Client: My target is a VapC family toxin from an Asgard group type II toxin-antitoxin system: MKLLLDTCVFNEKTLLSHLKELDSTKIQLYINSIIFLELGYIYFVRQKWNIFTTMLKELRIKNEDITKSIAERAVRASIAFKDSEEGASYYFRDCLIGATAELQKMILITRNVEDFTWLPKDSCLTPDQILKNLK

My starting binder is a nanobody: QVQLVESGGGLVQPGGSLRLSCAASGSISSLFEMGWYRQAPGEQRESVASMFTLGLLAYADSVKGRFTISRDNAKNTVALQMNSLKPEDTAVYYCHALRVGKTDTFDYWGQGTQVTVSS

Predicted structure:
């Protein structure tokens, strides 16, 4: 089972502690390049880069590149947001994250499930929902 | 809304000890980081000690080995044990918490507690 962890999931102490203890042969944890950038920036500007790299190692996080195919899928997904109050570009990150999950057959874990309703059924779960499935 | 309340500041002689405490309250389920910053007159606010969601710790070089951050997870409380205090540790100490949102970060600050190290 492959899990893609949205940036907001890294607030989730209970979930992260549980994921750290899981069998890596059964559960694989991913972030993509956008999530890496968002998390990395938070740590970098606070001069805590070593904490960031340690966290990624302890969770055995794998990085998934954003390919052209993922970007193309994200463009098609962005149509859902063309008339949004925030504007479509506010959702470009969501489109890239969701497209990564869809094309790489990952379950996206996020608090913002409303922004991912365009994904296949059961492919986007909240921290609380995935915790119930792992217990 | 996160509210942070510090306690434990005061006046102490060089070589002495103090324990600061901070409790987070409000509508939060979890925090990315809790920790301590300090600011002396005329200086920039600097990070002193931080604890992140996996219990990963960061200390300023100037306090390593003398200060210890600890957490009571059941109460969202963080403490700073300050030993071997020096005059240069004199500052206002602020509790800090960080939450990561969708595209932004939210920093929360206490009102600060004065620590004075003087003969």
């Amino acid at each position: 089972m492959k899990l893609l962890l949205d940036t907001c999931v890294f607030n989730e102490k209970t979930l992260l502690s549980h994921l750290k203890e899981l069998d890596s042969t059964k559960i694989q944890l991913y972030i993509n390049s956008i999530i890496f950038l968002e998390l990395g920036y938070i740590y970098f500007v606070r001069q805590k880069w070593n904490i960031f790299t340690t966290m990624l190692k302890e969770l055995r996080i794998k990085n998934e590149d954003i390919t052209k195919s993922i970007a193309e899928r994200a463009v098609r997904a962005s149509i859902a947001f063309k008339d949004s109050e925030e504007g479509a570009s506010y959702y470009f990150r969501d489109c890239l994250i969701g497209a990564t999950a869809e094309l790489q057959k990952m379950i996206l874990i996020t608090r913002n499930v409303e922004d991912f309703t365009w994904l296949p059924k059961d492919s986007c779960l909240t921290p609380d929902q995935i915790l119930k499935n792992l217990k | 809304q996160v509210q942070l309340v510090e306690s434990g500041g005061g006046l102490v002689q060089p070589g002495g000890s103090l324990r600061l405490s901070c409790a987070a309250s409000g509508s939060i389920s979890s925090l990315f980081e809790m920790g301590w910053y300090r600011q002396a007159p005329g200086e920039q606010r600097e990070s002193v000690a931080s604890m992140f969601t996996l219990g990963l710790l960061a200390y300023a070089d100037s306090v390593k080995g003398r200060f210890t951050i600890s957490r009571d997870n059941a109460k969202n409380t963080v403490a700073l044990q300050m030993n071997s205090l020096k005059p240069e540790d004199t500052a206002v100490y602020y509790c800090h918490a960080l939450r990561v949102g969708k595209t932004d970060t939210f920093d929360y600050w206490g009102q600060g507690t004065q620590v004075t190290v003087s003969s």

What does the site look like?

Consultant: It is mostly helical. Numbering sequentially along each chain, rather than by an antibody scheme, binder F32 in CDR1 rests against target F10, I42 and Y43. CDR2 covers a hydrophobic surface including target L16, I51, M55 and L59, while CDR3 reaches the target's charged R46, D94 and D115. All structures and binding outcomes here are computed; none are measured.

Client: With L56→Y in the binder, would the complex be more or less stable?

Consultant: Less stable, by prediction. In CDR2, L56 lies against target I51, T54 and M55. Tyrosine gains a hydrogen bond to target E58 but leaves T54, and binder A58 loses target I51. The ring may fit less neatly than leucine. The starting design remains the parent, meaning the best so far, on which each variant is built.

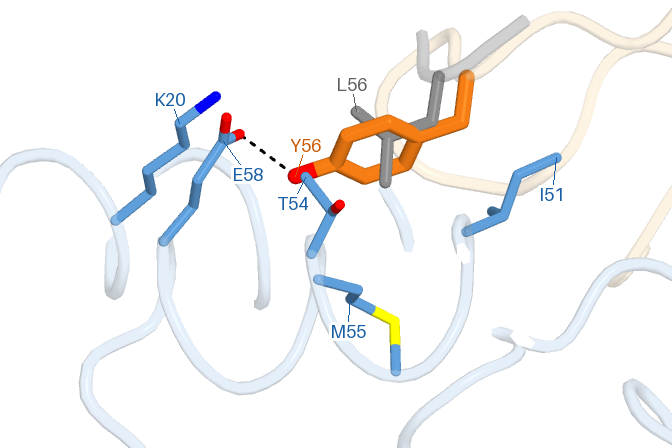
L56→Y, with the old side chain gray, the new one orange, and target K20, I51, T54, M55 and E58 blue. These views use one predicted model apiece and draw its polar contacts as dashes; a bond that most other predictions lack is treated as absent in the text.

Client: Would the L57→F variant bind better or worse than the parent?

Consultant: Worse, in the prediction, so L57 stays. Either side chain only grazes target I51. Binder S30 and T53 lose hydrogen bonds to the target backbone, but the contacts offer no clear explanation.

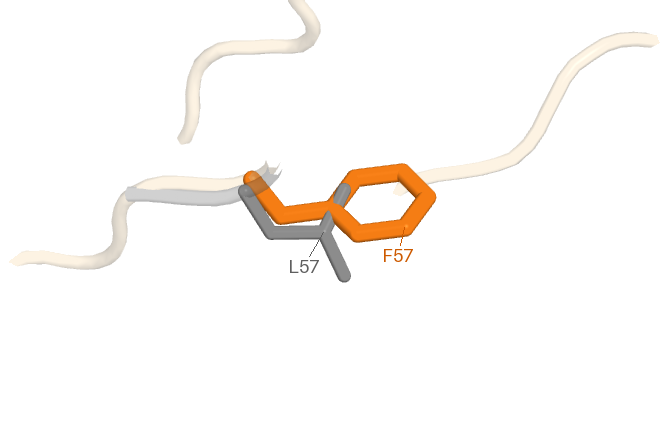
L57→F, with no target residue near enough to draw.

Client: Where does S50→K stand relative to the parent?

Consultant: Far behind in predicted binding, and it is dropped. S50 in CDR2 sits at the fringe of target K48. Lysine might bring crowding and charge repulsion, but this variant cannot be placed reliably on the target, so that is conjecture.

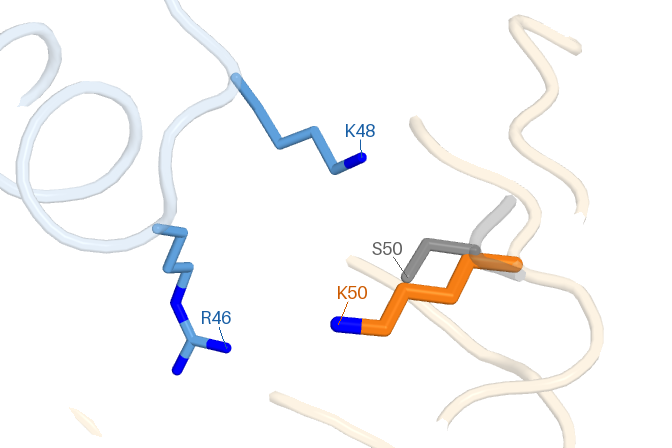
S50→K with target R46 and K48.

Client: Is the effect of D107→A on affinity positive, negative or null?

Consultant: About null, as computed, so the parent stands. Alanine removes CDR3's salt bridge to target R46, and binder T105 loses target I42. That bridge apparently contributes little overall.

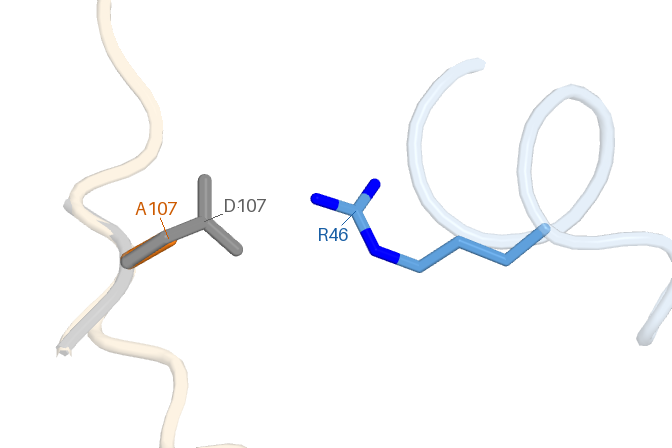
D107→A with target R46.

Client: Does L56→F raise binding?

Consultant: No, it lowers predicted binding, so leucine stays. Phenylalanine retains target I51, T54 and M55 and reaches E58, yet binder A58 again loses target I51. Both aromatic substitutions suggest that extra bulk disturbs the neighbouring fit.

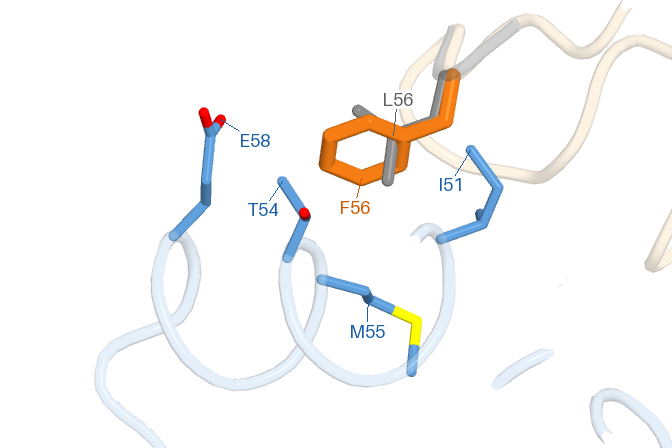
L56→F with target I51, T54, M55 and E58.

Client: Does F32→E make the association less stable?

Consultant: Yes, far less stable in the model, and it is discarded. Glutamate hydrogen-bonds to target Y43 and the N11 backbone, but gives up the ring's contacts with F10 and I42. Putting a charge into this hydrophobic patch probably costs more than those bonds repay.

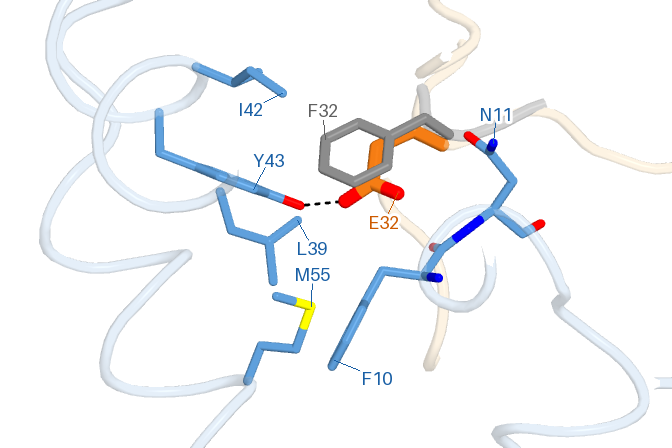
F32→E with target F10, N11, I42 and Y43.

Client: Would S29→T make the complex more or less stable?

Consultant: About equally stable, by prediction, so S29 stays. Neither residue holds a consistent target contact from this CDR1 position. Binder S30 and T53 lose the same hydrogen bonds as with L57→F, suggesting those bonds are dispensable.

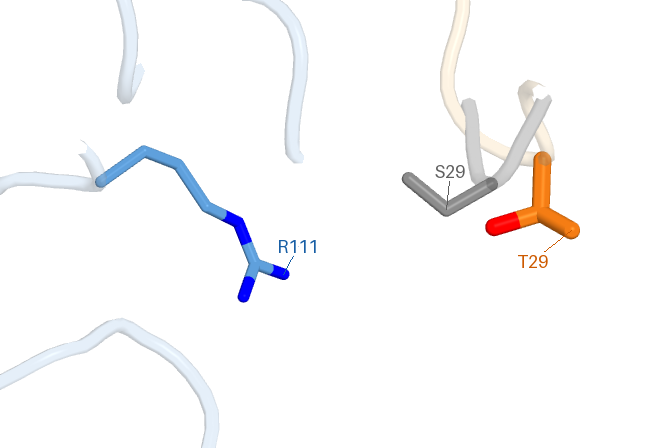
S29→T with target R111.

Client: Would a variant with L57→I and L98→D bind better or worse?

Consultant: It is predicted to bind worse, and neither substitution is kept. Binder position 57 still just brushes target I51. In CDR3, aspartate replaces leucine's packing against target R46 with a salt bridge. Stripping water from the charges may outweigh their attraction, but the two substitutions' effects cannot be separated.

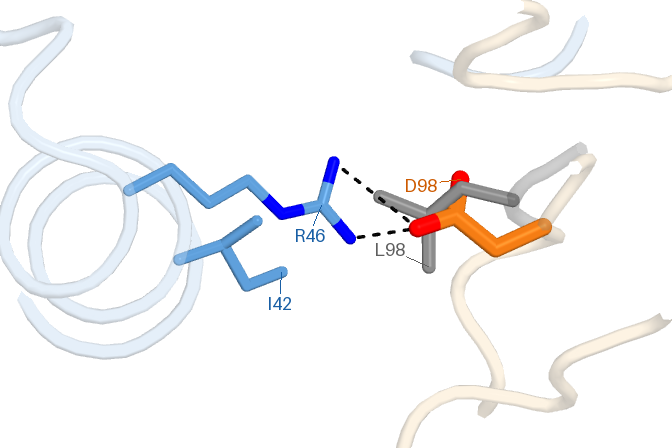
L98→D with target I42 and R46.

Client: Where does A58→S with D107→E stand?

Consultant: Ahead in predicted binding, making it the new parent. In CDR2, serine preserves alanine's contacts with target K48 and I51, and its hydroxyl allows an added hydrogen bond to K48. The longer glutamate maintains the salt bridge to target R46. The new bond is a plausible cause, though neither substitution is assessed alone.

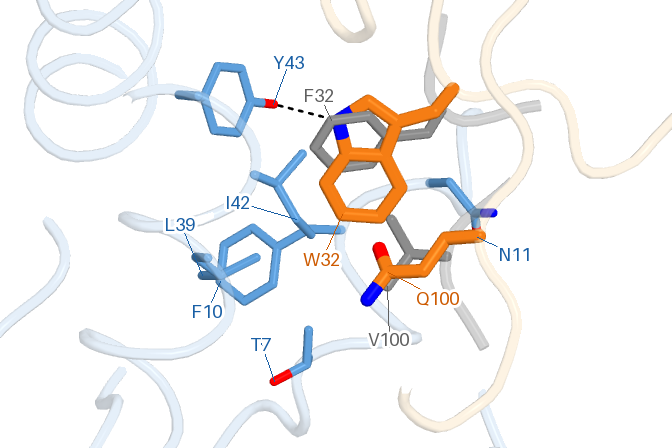
F32→W and V100→Q with target T7, F10, N11, L39, I42 and Y43.

Client: That passes over a variant that comes just before the A58→S and D107→E pair. Where does F32→W with V100→Q stand against its own parent, the starting design?

Consultant: Far behind in predicted binding. Tryptophan extends phenylalanine's contacts to target N11 and L39 and hydrogen-bonds to Y43. In CDR3, glutamine only skims target T7 and I42, where valine fits closely, and the backbone hydrogen bond to target N11 disappears. Either substitution could be responsible, and both are dropped. The design carried forward is the one with S58 and E107.

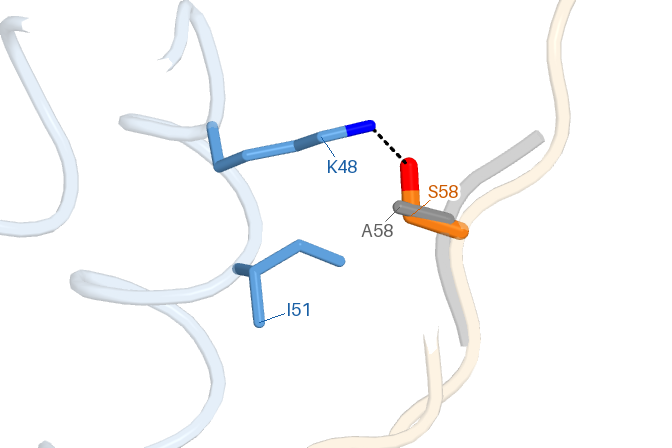
A58→S with target K48 and I51.

Client: On that new parent, does S30→K raise binding?

Consultant: It does, according to the prediction, and K30 is carried forward. In this parent, S30 makes only glancing contact with target N11. Lysine reaches target E12 and forms a salt bridge, despite the like charge of R111 nearby. The backbone of binder S29, L31 and F32 also gains hydrogen bonds to target K13, so both charge pairing and a better seated CDR1 may contribute.

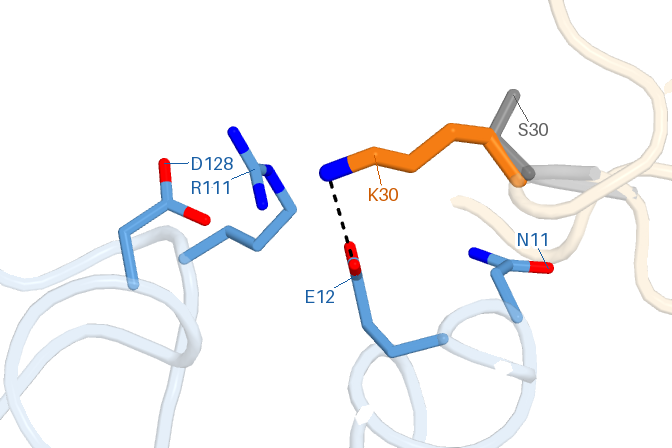
S30→K with target N11, E12, R111 and D128.

Client: Does T53→A make the association less stable?

Consultant: No, the modelled association becomes more stable, and A53 joins the parent. In CDR2, threonine presses against target L16 and M55, whereas alanine only lightly meets them and K13. Binder F32 also loses its backbone bond to target K13. The contacts don't explain the gain, though removing a crowded or poorly satisfied hydroxyl might.

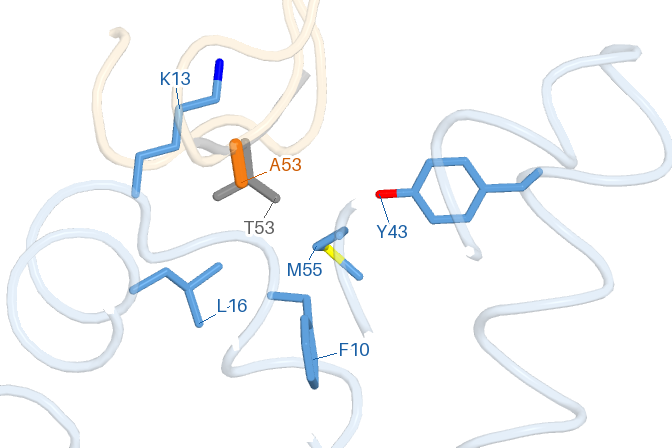
T53→A with target K13, L16 and M55.

Client: With L98→W, would the complex be more or less stable?

Consultant: Far less stable, as computed, so L98 stays. Leucine leans on target R46, while tryptophan spreads onto I42 and Y43 as well. Meanwhile binder F32 loses target L39 and I42, and binder S29 loses its backbone bond to target K13. The large ring seems to make room at CDR1's expense.

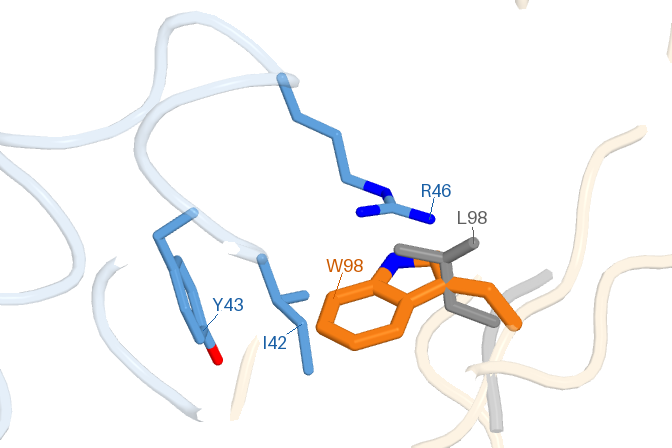
L98→W with target I42, Y43 and R46.

Client: Would K30→Y bind better or worse than the parent?

Consultant: Worse, by prediction, so lysine remains. In this parent, K30 forms salt bridges with target E12 and D128. Tyrosine lies against target E12 and R111 and hydrogen-bonds to R111, but a neutral ring apparently cannot make up for the lost charge pairing.

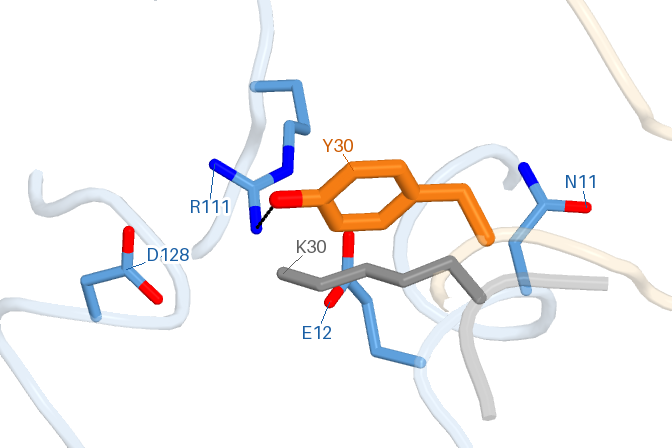
K30→Y with target E12, R111 and D128.

Client: Where does L54→M with L98→V stand?

Consultant: Behind the parent in expected binding, and neither is retained. In CDR2, methionine meets the same target residues as leucine: L16, K20, M55 and L59. Valine still touches target R46, while binder F32 loses target L39. Such similar contacts leave the cause unclear, and neither substitution can be singled out.

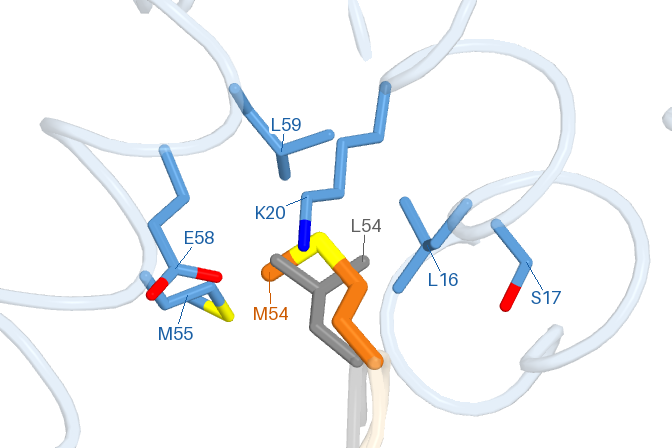
L54→M with target L16, K20, M55 and L59.

Client: Is the effect of F32→A on affinity positive, negative or null?

Consultant: Roughly null in the prediction, so the parent keeps F32. The ring's contacts with target F10, L39, I42 and Y43 vanish, but alanine settles against target N11 and K13, with a backbone-to-backbone hydrogen bond to N11. Neighbouring CDR1 residues rearrange their bonds to target K13, suggesting that the loop compensates by shifting.

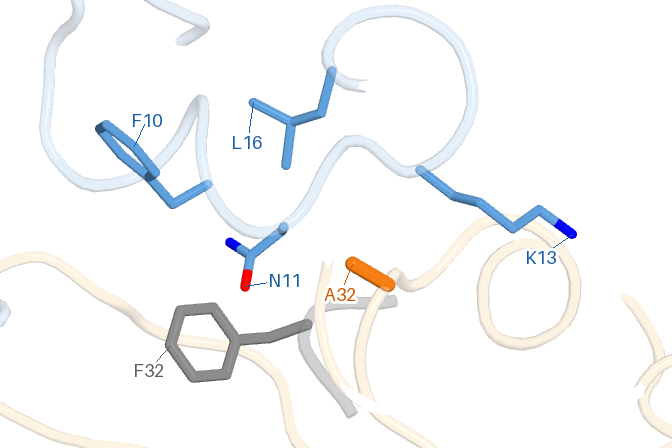
F32→A, with the old binder laid onto the new pose, beside target F10, N11, K13 and L16.

Client: Which design is best overall?

Consultant: The one carrying S30→K, T53→A, A58→S and D107→E. It is predicted to bind far better than the start, with a confidently modelled interface. Its sequence is: QVQLVESGGGLVQPGGSLRLSCAASGSISKLFEMGWYRQAPGEQRESVASMFALGLLSYADSVKGRFTISRDNAKNTVALQMNSLKPEDTAVYYCHALRVGKTDTFEYWGQGTQVTVSS

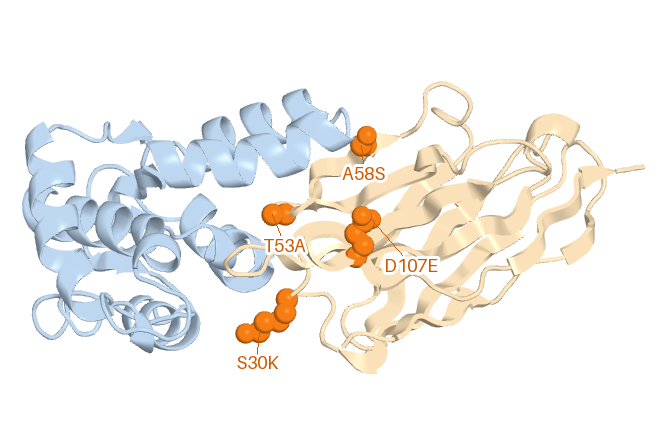
The whole final complex, with the target pale blue, the binder pale orange, and side chains that differ from the start as orange spheres.

Client: What does this target want from a binder?

Consultant: The predictions favor a positive side chain at binder position 30, facing target E12 and D128, and a small one at binder position 53. They favor binder S58 and E107 as a pair, meeting target K48 and R46, although the starting salt bridge at 107 appears dispensable. Leucines at binder positions 54, 56 and 98 supply packing that no variant here improves on. Binder V100 covers target T7 and I42, while binder F52 and K102 provide aromatic packing and salt bridges but are never varied. Binder position 32 accepts phenylalanine or, in the final design, alanine.

In the binder, the predictions argue against glutamate at 32, lysine at 50, phenylalanine or tyrosine at 56, phenylalanine at 57 and tryptophan at 98. Above all, they discourage adding bulk merely to touch more of the target, especially where neighbouring contacts are lost.